# Editing an antibody against archaeal nascent polypeptide-associated complex protein

The surface covered by this antibody Fv lay on the archaeal nascent polypeptide-associated complex protein. It comprised a glutamate-rich strand bearing a phenylalanine and a leucine, together with one face of a neighboring helix.

Target sequence: MISNRQARRMMEKMGLNVEEIEGVKEVIMQMEGGRMIRVKDPTVYKLRTKEKDIAIYNVMGKEEVAEGEEEFTLSEEDVKLVMEQTGVTRDQAIQALVEAGGDLAAAILKLQQQSGN

Starting antibody: VH: QVQLVQSGAEVKKPGSSVKVSCKASGGTFSDFSISWVRQAPGQGLEWMGGIIVIFGATNYAQKFQGRVTITADESTSTAYMELSSLRSEDTAVYYCARSGVTYSGGTYRIRLDFDIWGQGTTVTVSS VL: QSALTQPASVSASPGQSITISCTGTSSDPGLMSAVSWYQQHPGKAPKLLIFDVRTLASGVSHRFSGSKSGNTASLTISGLQAEDEADYYCASYDSLWRAVFGTGTKVTVL

Here is the predicted structure of the unmutated complex.
């Protein structure tokens, strides 16, 4: 995980002119199908560009589960990846994926937490 | 047309178990997710659990964890719900309901709605 | 288990419009992401009306419509008819992808 200060430092090392936008409580990205990505209490940097019609914003913070239409998917590839990354049985990998709604990263993280890391 | 046909009404004594069947006709049973939903007299709908048939994957409501077992037999296109340690408050109509599963590009998409329902099975628990 | 709260009853005269609310909790951010609505006549199994918040199921009258704002979903029945007298349930999923039904709303046509 890159911290907010690390992200700013990286951008400045690249020669980018960076301005922090203070007081932002939330950034919401409204997507097709009613889905939303919500970043609460974010750190927001505006990156200056030479093109007047283009602004670049760097948004750093914790994402929340979006409201709206969600998809529950499973694949054999994800089952295999969970097994490879965590060492659990196939049944355990499937159960973790079901409880995570098919989210591979969430399933792996949950299983790693259960192993007492 | 997909249809779900459930086993007949049952009268049970407290402490016993009941196993209700849900036979699918039409469609491809392995492409189903089957849920069990009960309704006590004069009460609302209560989800108990479900099974994604192709994966044999189950999920249960916390209230029923440890008392309910949901299984599927692909050879007979039949799902089962077994509820153990029956009590009088388990008196209800038990429904099975389907959610569709589609496969494309190596990925199964499980629908989150219940589009086909069985006719219901009345289970009465009395001494 | 998390609950989805609905009004116990709603009544109106034929031809009027009614709206049934379905409210989740603010403490479960995954709840209400996918909402479906079911109609149940006495002695019969539930029937799917709406899924994915606002999509009508096949063969369902366009008098039914769905919407969502924040943690509240709504079912609207316009042009109320006698056959609309039934119980109505919303449903969604909790953070462990377990289904949750609303408390149910009895609709009476006066």

None of these antibodies was made or assayed, so all structures and binding effects are predictions. Numbering runs sequentially along each chain rather than following an antibody scheme. Antibody residues are marked heavy or light, and unmarked residues belong to the target.

## 1. Light Ser33Arg + light Leu96Asn

Light Ser33, in CDR-L1, rested against target Glu70, while light Leu96, in CDR-L3, grazed Val98, Glu99 and Lys110. Predicted binding was stronger than for the starting antibody, and this mutant became the current lead.

The arginine kept the Glu70 contact, and the asparagine only brushed Glu99. Heavy Ile52 and heavy Ala57 replaced heavy Asn59 against Val98. A positive charge plausibly suited the acidic strand, although neither edit was tried alone.

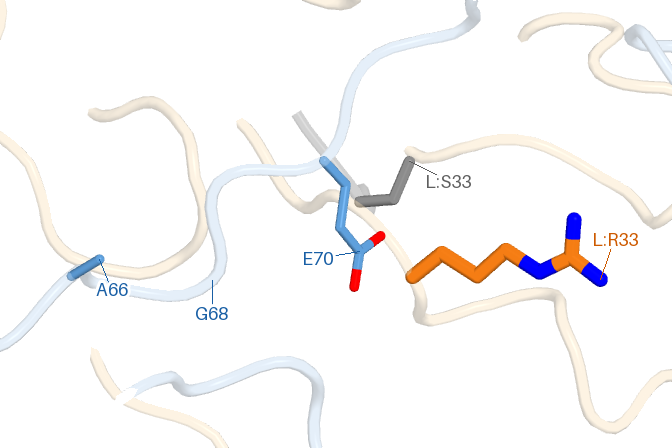
Light Ser33Arg is shown with the old side chain gray, the new one orange, and target Ala66, Gly68 and Glu70 blue. Throughout, dashed lines are the polar contacts of just the one model drawn; the discussion ignores those that don't recur across predictions.

## 2. Heavy Ala57Asp + heavy Thr58Arg

In CDR-H2, heavy Ala57 sat against Val98, and heavy Thr58 made a backbone hydrogen bond to Gln95. The calculation strongly disfavored the pair.

No reliable bound arrangement emerged. Placing a carboxylate beside the nonpolar valine may have been costly, but the bulky arginine could also have contributed.

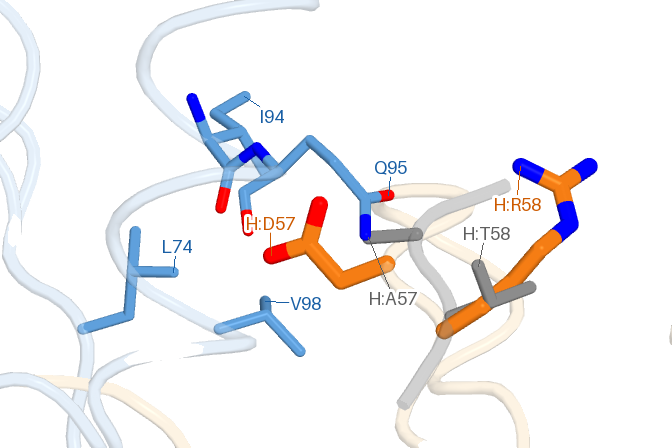
Heavy Ala57Asp + heavy Thr58Arg is overlaid on the current lead's pose, near target Leu74, Ile94, Gln95 and Val98.

## 3. Heavy Phe55Glu + heavy Arg109Lys

Heavy Phe55, in CDR-H2, lay against Leu74 and Ile94, and heavy Arg109, in CDR-H3, formed a salt bridge with Glu71. The predicted effect was large and negative.

The antibody could not be placed with confidence. Because lysine preserved the positive charge, the likelier cause was glutamate facing a hydrophobic patch, though the edits were not separated.

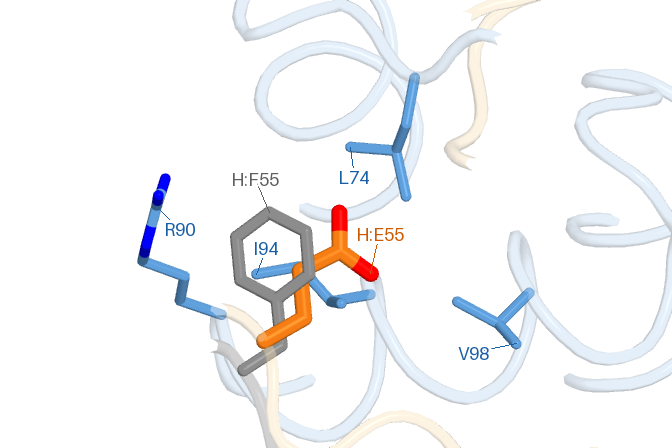
Heavy Phe55Glu is overlaid on the current lead's pose beside target Leu74, Arg90, Ile94 and Val98.

## 4. Heavy Tyr108Val + heavy Ile110Asn

These CDR-H3 residues made backbone-to-backbone hydrogen bonds with the target strand, heavy Tyr108 with Leu74 and heavy Ile110 with Phe72. The isoleucine also packed against Phe72. Predicted binding was far weaker.

No dependable pose was found. Both replacements could still form backbone bonds in principle, so the pairing probably needed support from the side chains.

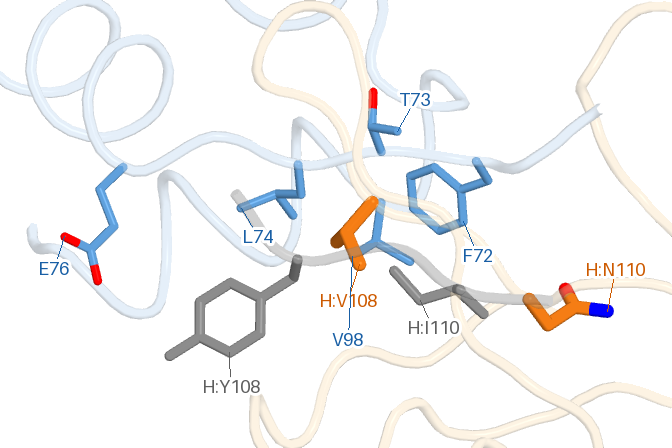
Heavy Tyr108Val + heavy Ile110Asn is superimposed on the current lead's pose along target Phe72, Thr73 and Leu74.

## 5. Light Asp52Arg + light Trp97Tyr

Light Asp52, in CDR-L2, just reached Glu69, and light Trp97, in CDR-L3, contacted Phe72 and Gly101. The calculation favored this mutant, so both edits joined the current lead.

The arginine settled against Glu70, while the tyrosine touched Phe72 and Val98, spanning strand and helix. Better charge matching or a better ring fit could have explained the gain.

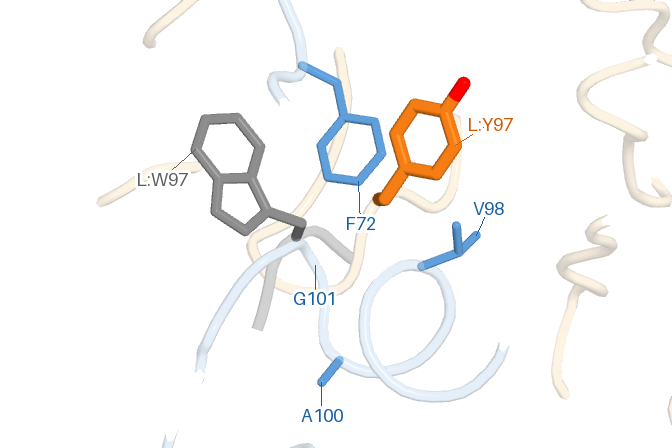
Light Trp97Tyr appears with target Phe72, Val98, Ala100 and Gly101.

## 6. Heavy Phe55Gly + heavy Asn59Tyr

Heavy Phe55 covered Leu74 and Ile94, whereas its CDR-H2 neighbor heavy Asn59 only skimmed Val98 and Glu99. The predicted effect was negative.

The new tyrosine packed against Val98, but glycine scarcely reached Asp91 and Ile94. Heavy Leu112 also lost Phe72, and light Tyr97 lost Val98. Removing the phenyl ring probably cost more than the new contacts returned, including a salt bridge from light Arg52 to Glu69.

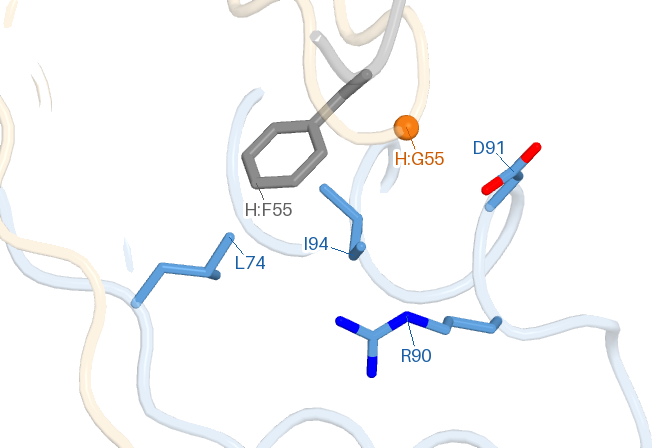
Heavy Phe55Gly appears with target Leu74, Arg90, Asp91 and Ile94.

## 7. Light Tyr97Glu

Light Tyr97 bridged Phe72 and Val98. With this single edit, predicted binding became much weaker.

The calculation gave no trustworthy pose. Glutamate likely paid heavily for shedding water at a nonpolar site, while offering no ring for packing.

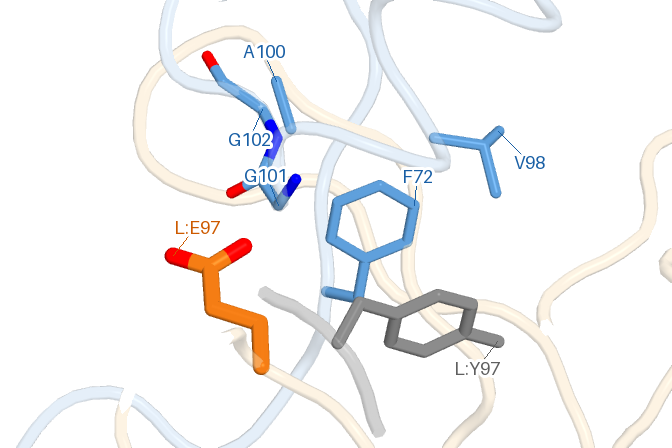
Light Tyr97Glu is overlaid on the current lead's pose near target Phe72, Val98 and Gly101.

## 8. Heavy Leu112Phe

Heavy Leu112, in CDR-H3, lay along Glu70, Glu71 and Phe72. The edit was disfavored by the calculation.

Phenylalanine kept Phe72 but lost both glutamates, while light Tyr97 gained Gly101. The rigid ring apparently followed the strand less well than leucine.

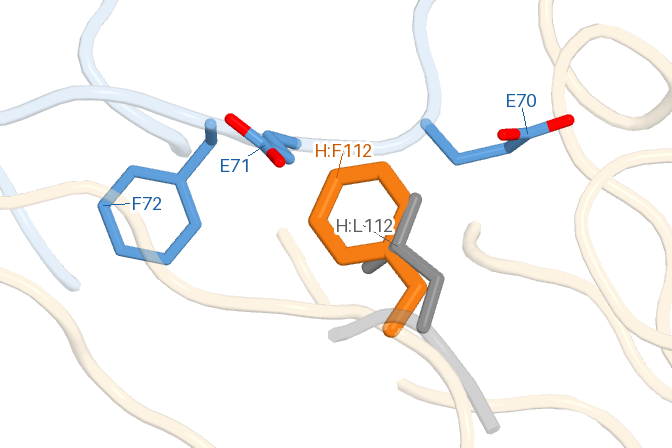
Heavy Leu112Phe is shown beside target Glu70, Glu71 and Phe72.

## 9. Heavy Leu112Lys

The same heavy Leu112, touching Glu70, Glu71 and Phe72, was changed to lysine. The predicted effect was positive, and the mutant became the current lead.

Lysine retained those contacts. Its flexible hydrocarbon stem probably stood in for leucine while its charge complemented the acidic surroundings, although no salt bridge appeared.

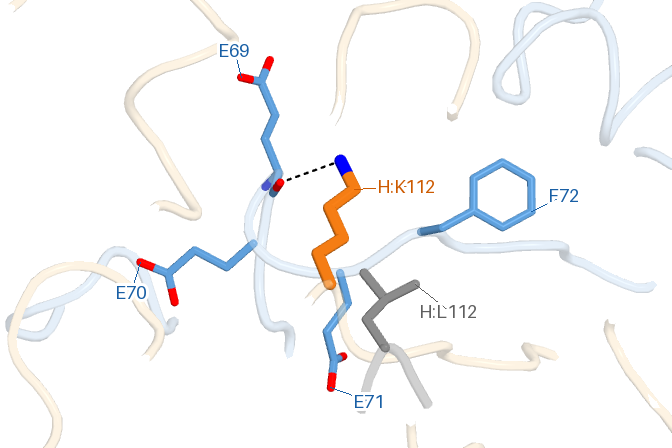
Heavy Leu112Lys is shown beside target Glu69, Glu70, Glu71 and Phe72.

## 10. Light Tyr97Ile

Isoleucine replaced light Tyr97, which still rested on Phe72 and Val98. Predicted binding was weaker.

The new side chain touched Phe72 and Gly101 but missed Val98. Hydrophobicity alone seemed insufficient without the reach or flat shape of a ring.

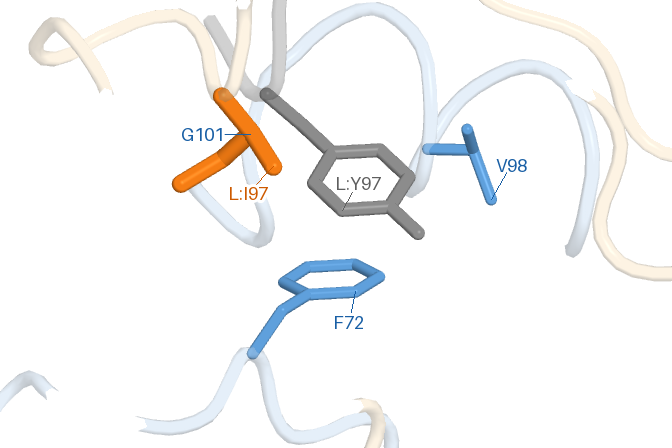
Light Tyr97Ile appears with target Phe72, Val98 and Gly101.

## 11. Heavy Thr102Ser + light Arg52Asp

Heavy Thr102, in CDR-H3, had no consistent target contact. Light Arg52 formed a salt bridge with Glu67 and touched Glu70, but also sat near the positively charged target Arg35. Predicted binding was essentially unchanged, and the current lead was kept.

Serine likewise made no lasting contact. The restored aspartate lost the salt bridge and lay against Glu70 despite their shared charge. The contacts did not readily explain this tolerance, which hinted that light Trp97Tyr had mattered more in mutant 5.

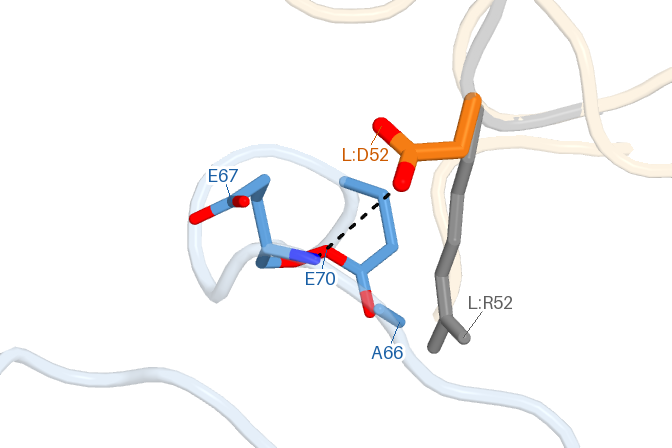
Light Arg52Asp is shown near target Ala66, Glu67 and Glu70, with the current lead overlaid on the mutant's pose.

## 12. Heavy Arg111Pro + light Tyr97Asn

Heavy Arg111, in CDR-H3, grazed Glu71, and light Tyr97 contacted Phe72 and Val98. The calculation disfavored the combination.

Proline still grazed Glu71, while asparagine touched Phe72 and Gly101 and hydrogen-bonded to the Val98 backbone. However, heavy Ile52 lost Phe72, and heavy Lys112 lost Glu70 and Glu71. Either a loop reshaped by proline or the missing ring could have been responsible.

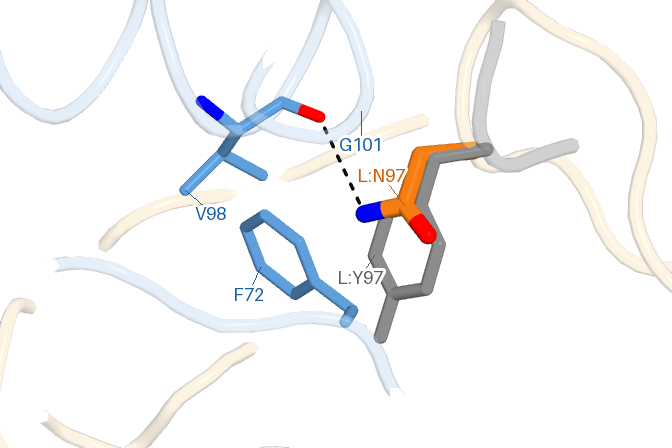
Light Tyr97Asn appears with target Phe72, Val98 and Gly101.

## 13. Heavy Ala57Lys + light Tyr97Val

Heavy Ala57 and light Tyr97 both touched Val98, and the tyrosine also met Phe72. The predicted effect was strongly negative.

The antibody shifted on the target. Lysine formed a salt bridge with Asp91 and lay against Ile94 and Gln95, but valine made only glancing contacts, and heavy Thr58 lost its bond to Gln95. Light Arg52 and light Arg54 gained salt bridges to Glu70 and Glu67, respectively. Extra charge pairs apparently could not replace the original fit.

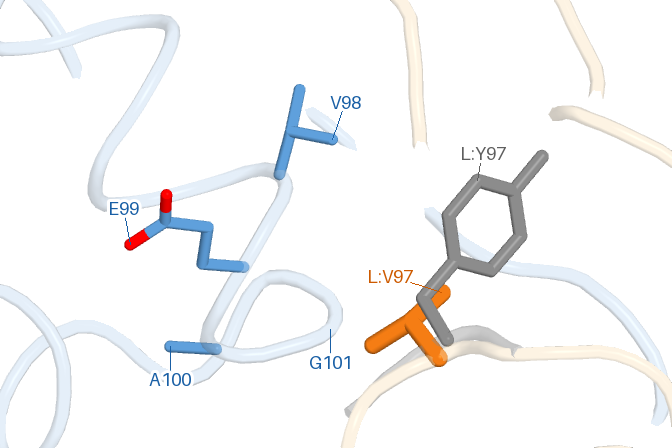
Light Tyr97Val is shown near target Val98, Glu99, Ala100 and Gly101, with the current lead overlaid on the mutant's pose.

## 14. Heavy Lys112Asn + light Arg52Asp

Heavy Lys112 ran along Glu70, Glu71 and Phe72, while light Arg52 paired with Glu67 and touched Glu70. Predicted binding was far weaker.

Asparagine traded that packing for a hydrogen bond to the Glu70 backbone, aspartate hardly reached the target, and light Tyr97 lost Val98. Since mutant 11 had tolerated the same aspartate, the asparagine was the likelier cause, although removing both positive charges may have compounded the loss.

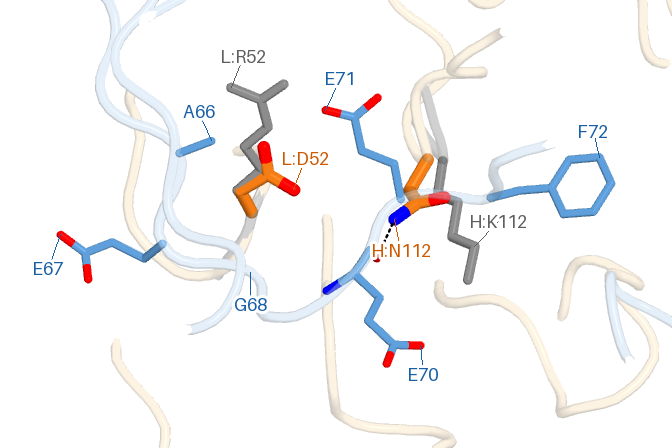
Heavy Lys112Asn + light Arg52Asp is shown near target Glu67, Glu70, Glu71 and Phe72, with the current lead overlaid on the mutant's pose.

## What the predictions favor at this surface

Mutant 9 was the best design, with far stronger predicted binding than the start and a moderately confident modelled interface. It carried light Ser33Arg + light Asp52Arg + light Leu96Asn + light Trp97Tyr + heavy Leu112Lys.

Final antibody: VH: QVQLVQSGAEVKKPGSSVKVSCKASGGTFSDFSISWVRQAPGQGLEWMGGIIVIFGATNYAQKFQGRVTITADESTSTAYMELSSLRSEDTAVYYCARSGVTYSGGTYRIRKDFDIWGQGTTVTVSS VL: QSALTQPASVSASPGQSITISCTGTSSDPGLMRAVSWYQQHPGKAPKLLIFRVRTLASGVSHRFSGSKSGNTASLTISGLQAEDEADYYCASYDSNYRAVFGTGTKVTVL

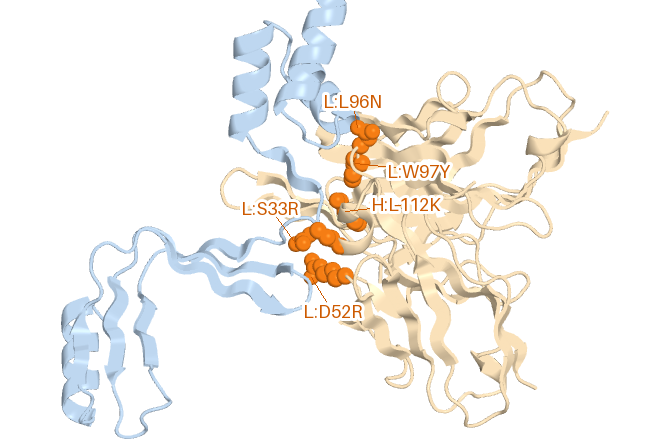
The final complex is shown with the target pale blue, the antibody pale orange, and side chains that differ from the start as orange spheres.

The predictions favored a hydrophobic core anchored by backbone pairing. Heavy Gly106, heavy Tyr108 and heavy Ile110 bonded to the target backbone at Glu76, Leu74 and Phe72, respectively. Heavy Ile52 and heavy Ile110 supplied nonpolar packing around Phe72, the ring of heavy Phe55 covered Leu74 and Ile94, and small heavy Ala57 fitted against Val98. At light 97, the preferred side chain was a tyrosine reaching both Phe72 and Val98.

Along the acidic strand, the calculation favored long, positive side chains. The evidence was clearest for heavy Lys112. Light Arg33 formed a salt bridge with Glu69 in the final model but was never tested alone, and light Arg52 appeared replaceable while the lysine remained.

The predictions argued against charged residues at heavy 55, heavy 57 or light 97, against removing the rings at heavy 55 or light 97, and against a rigid ring or short polar residue at heavy 112. They also disfavored changing heavy Tyr108 and heavy Ile110 together to valine and asparagine. Several of these warnings rested on paired edits, but the pattern recurred: new salt bridges and hydrogen bonds did not restore predicted binding once core packing was lost.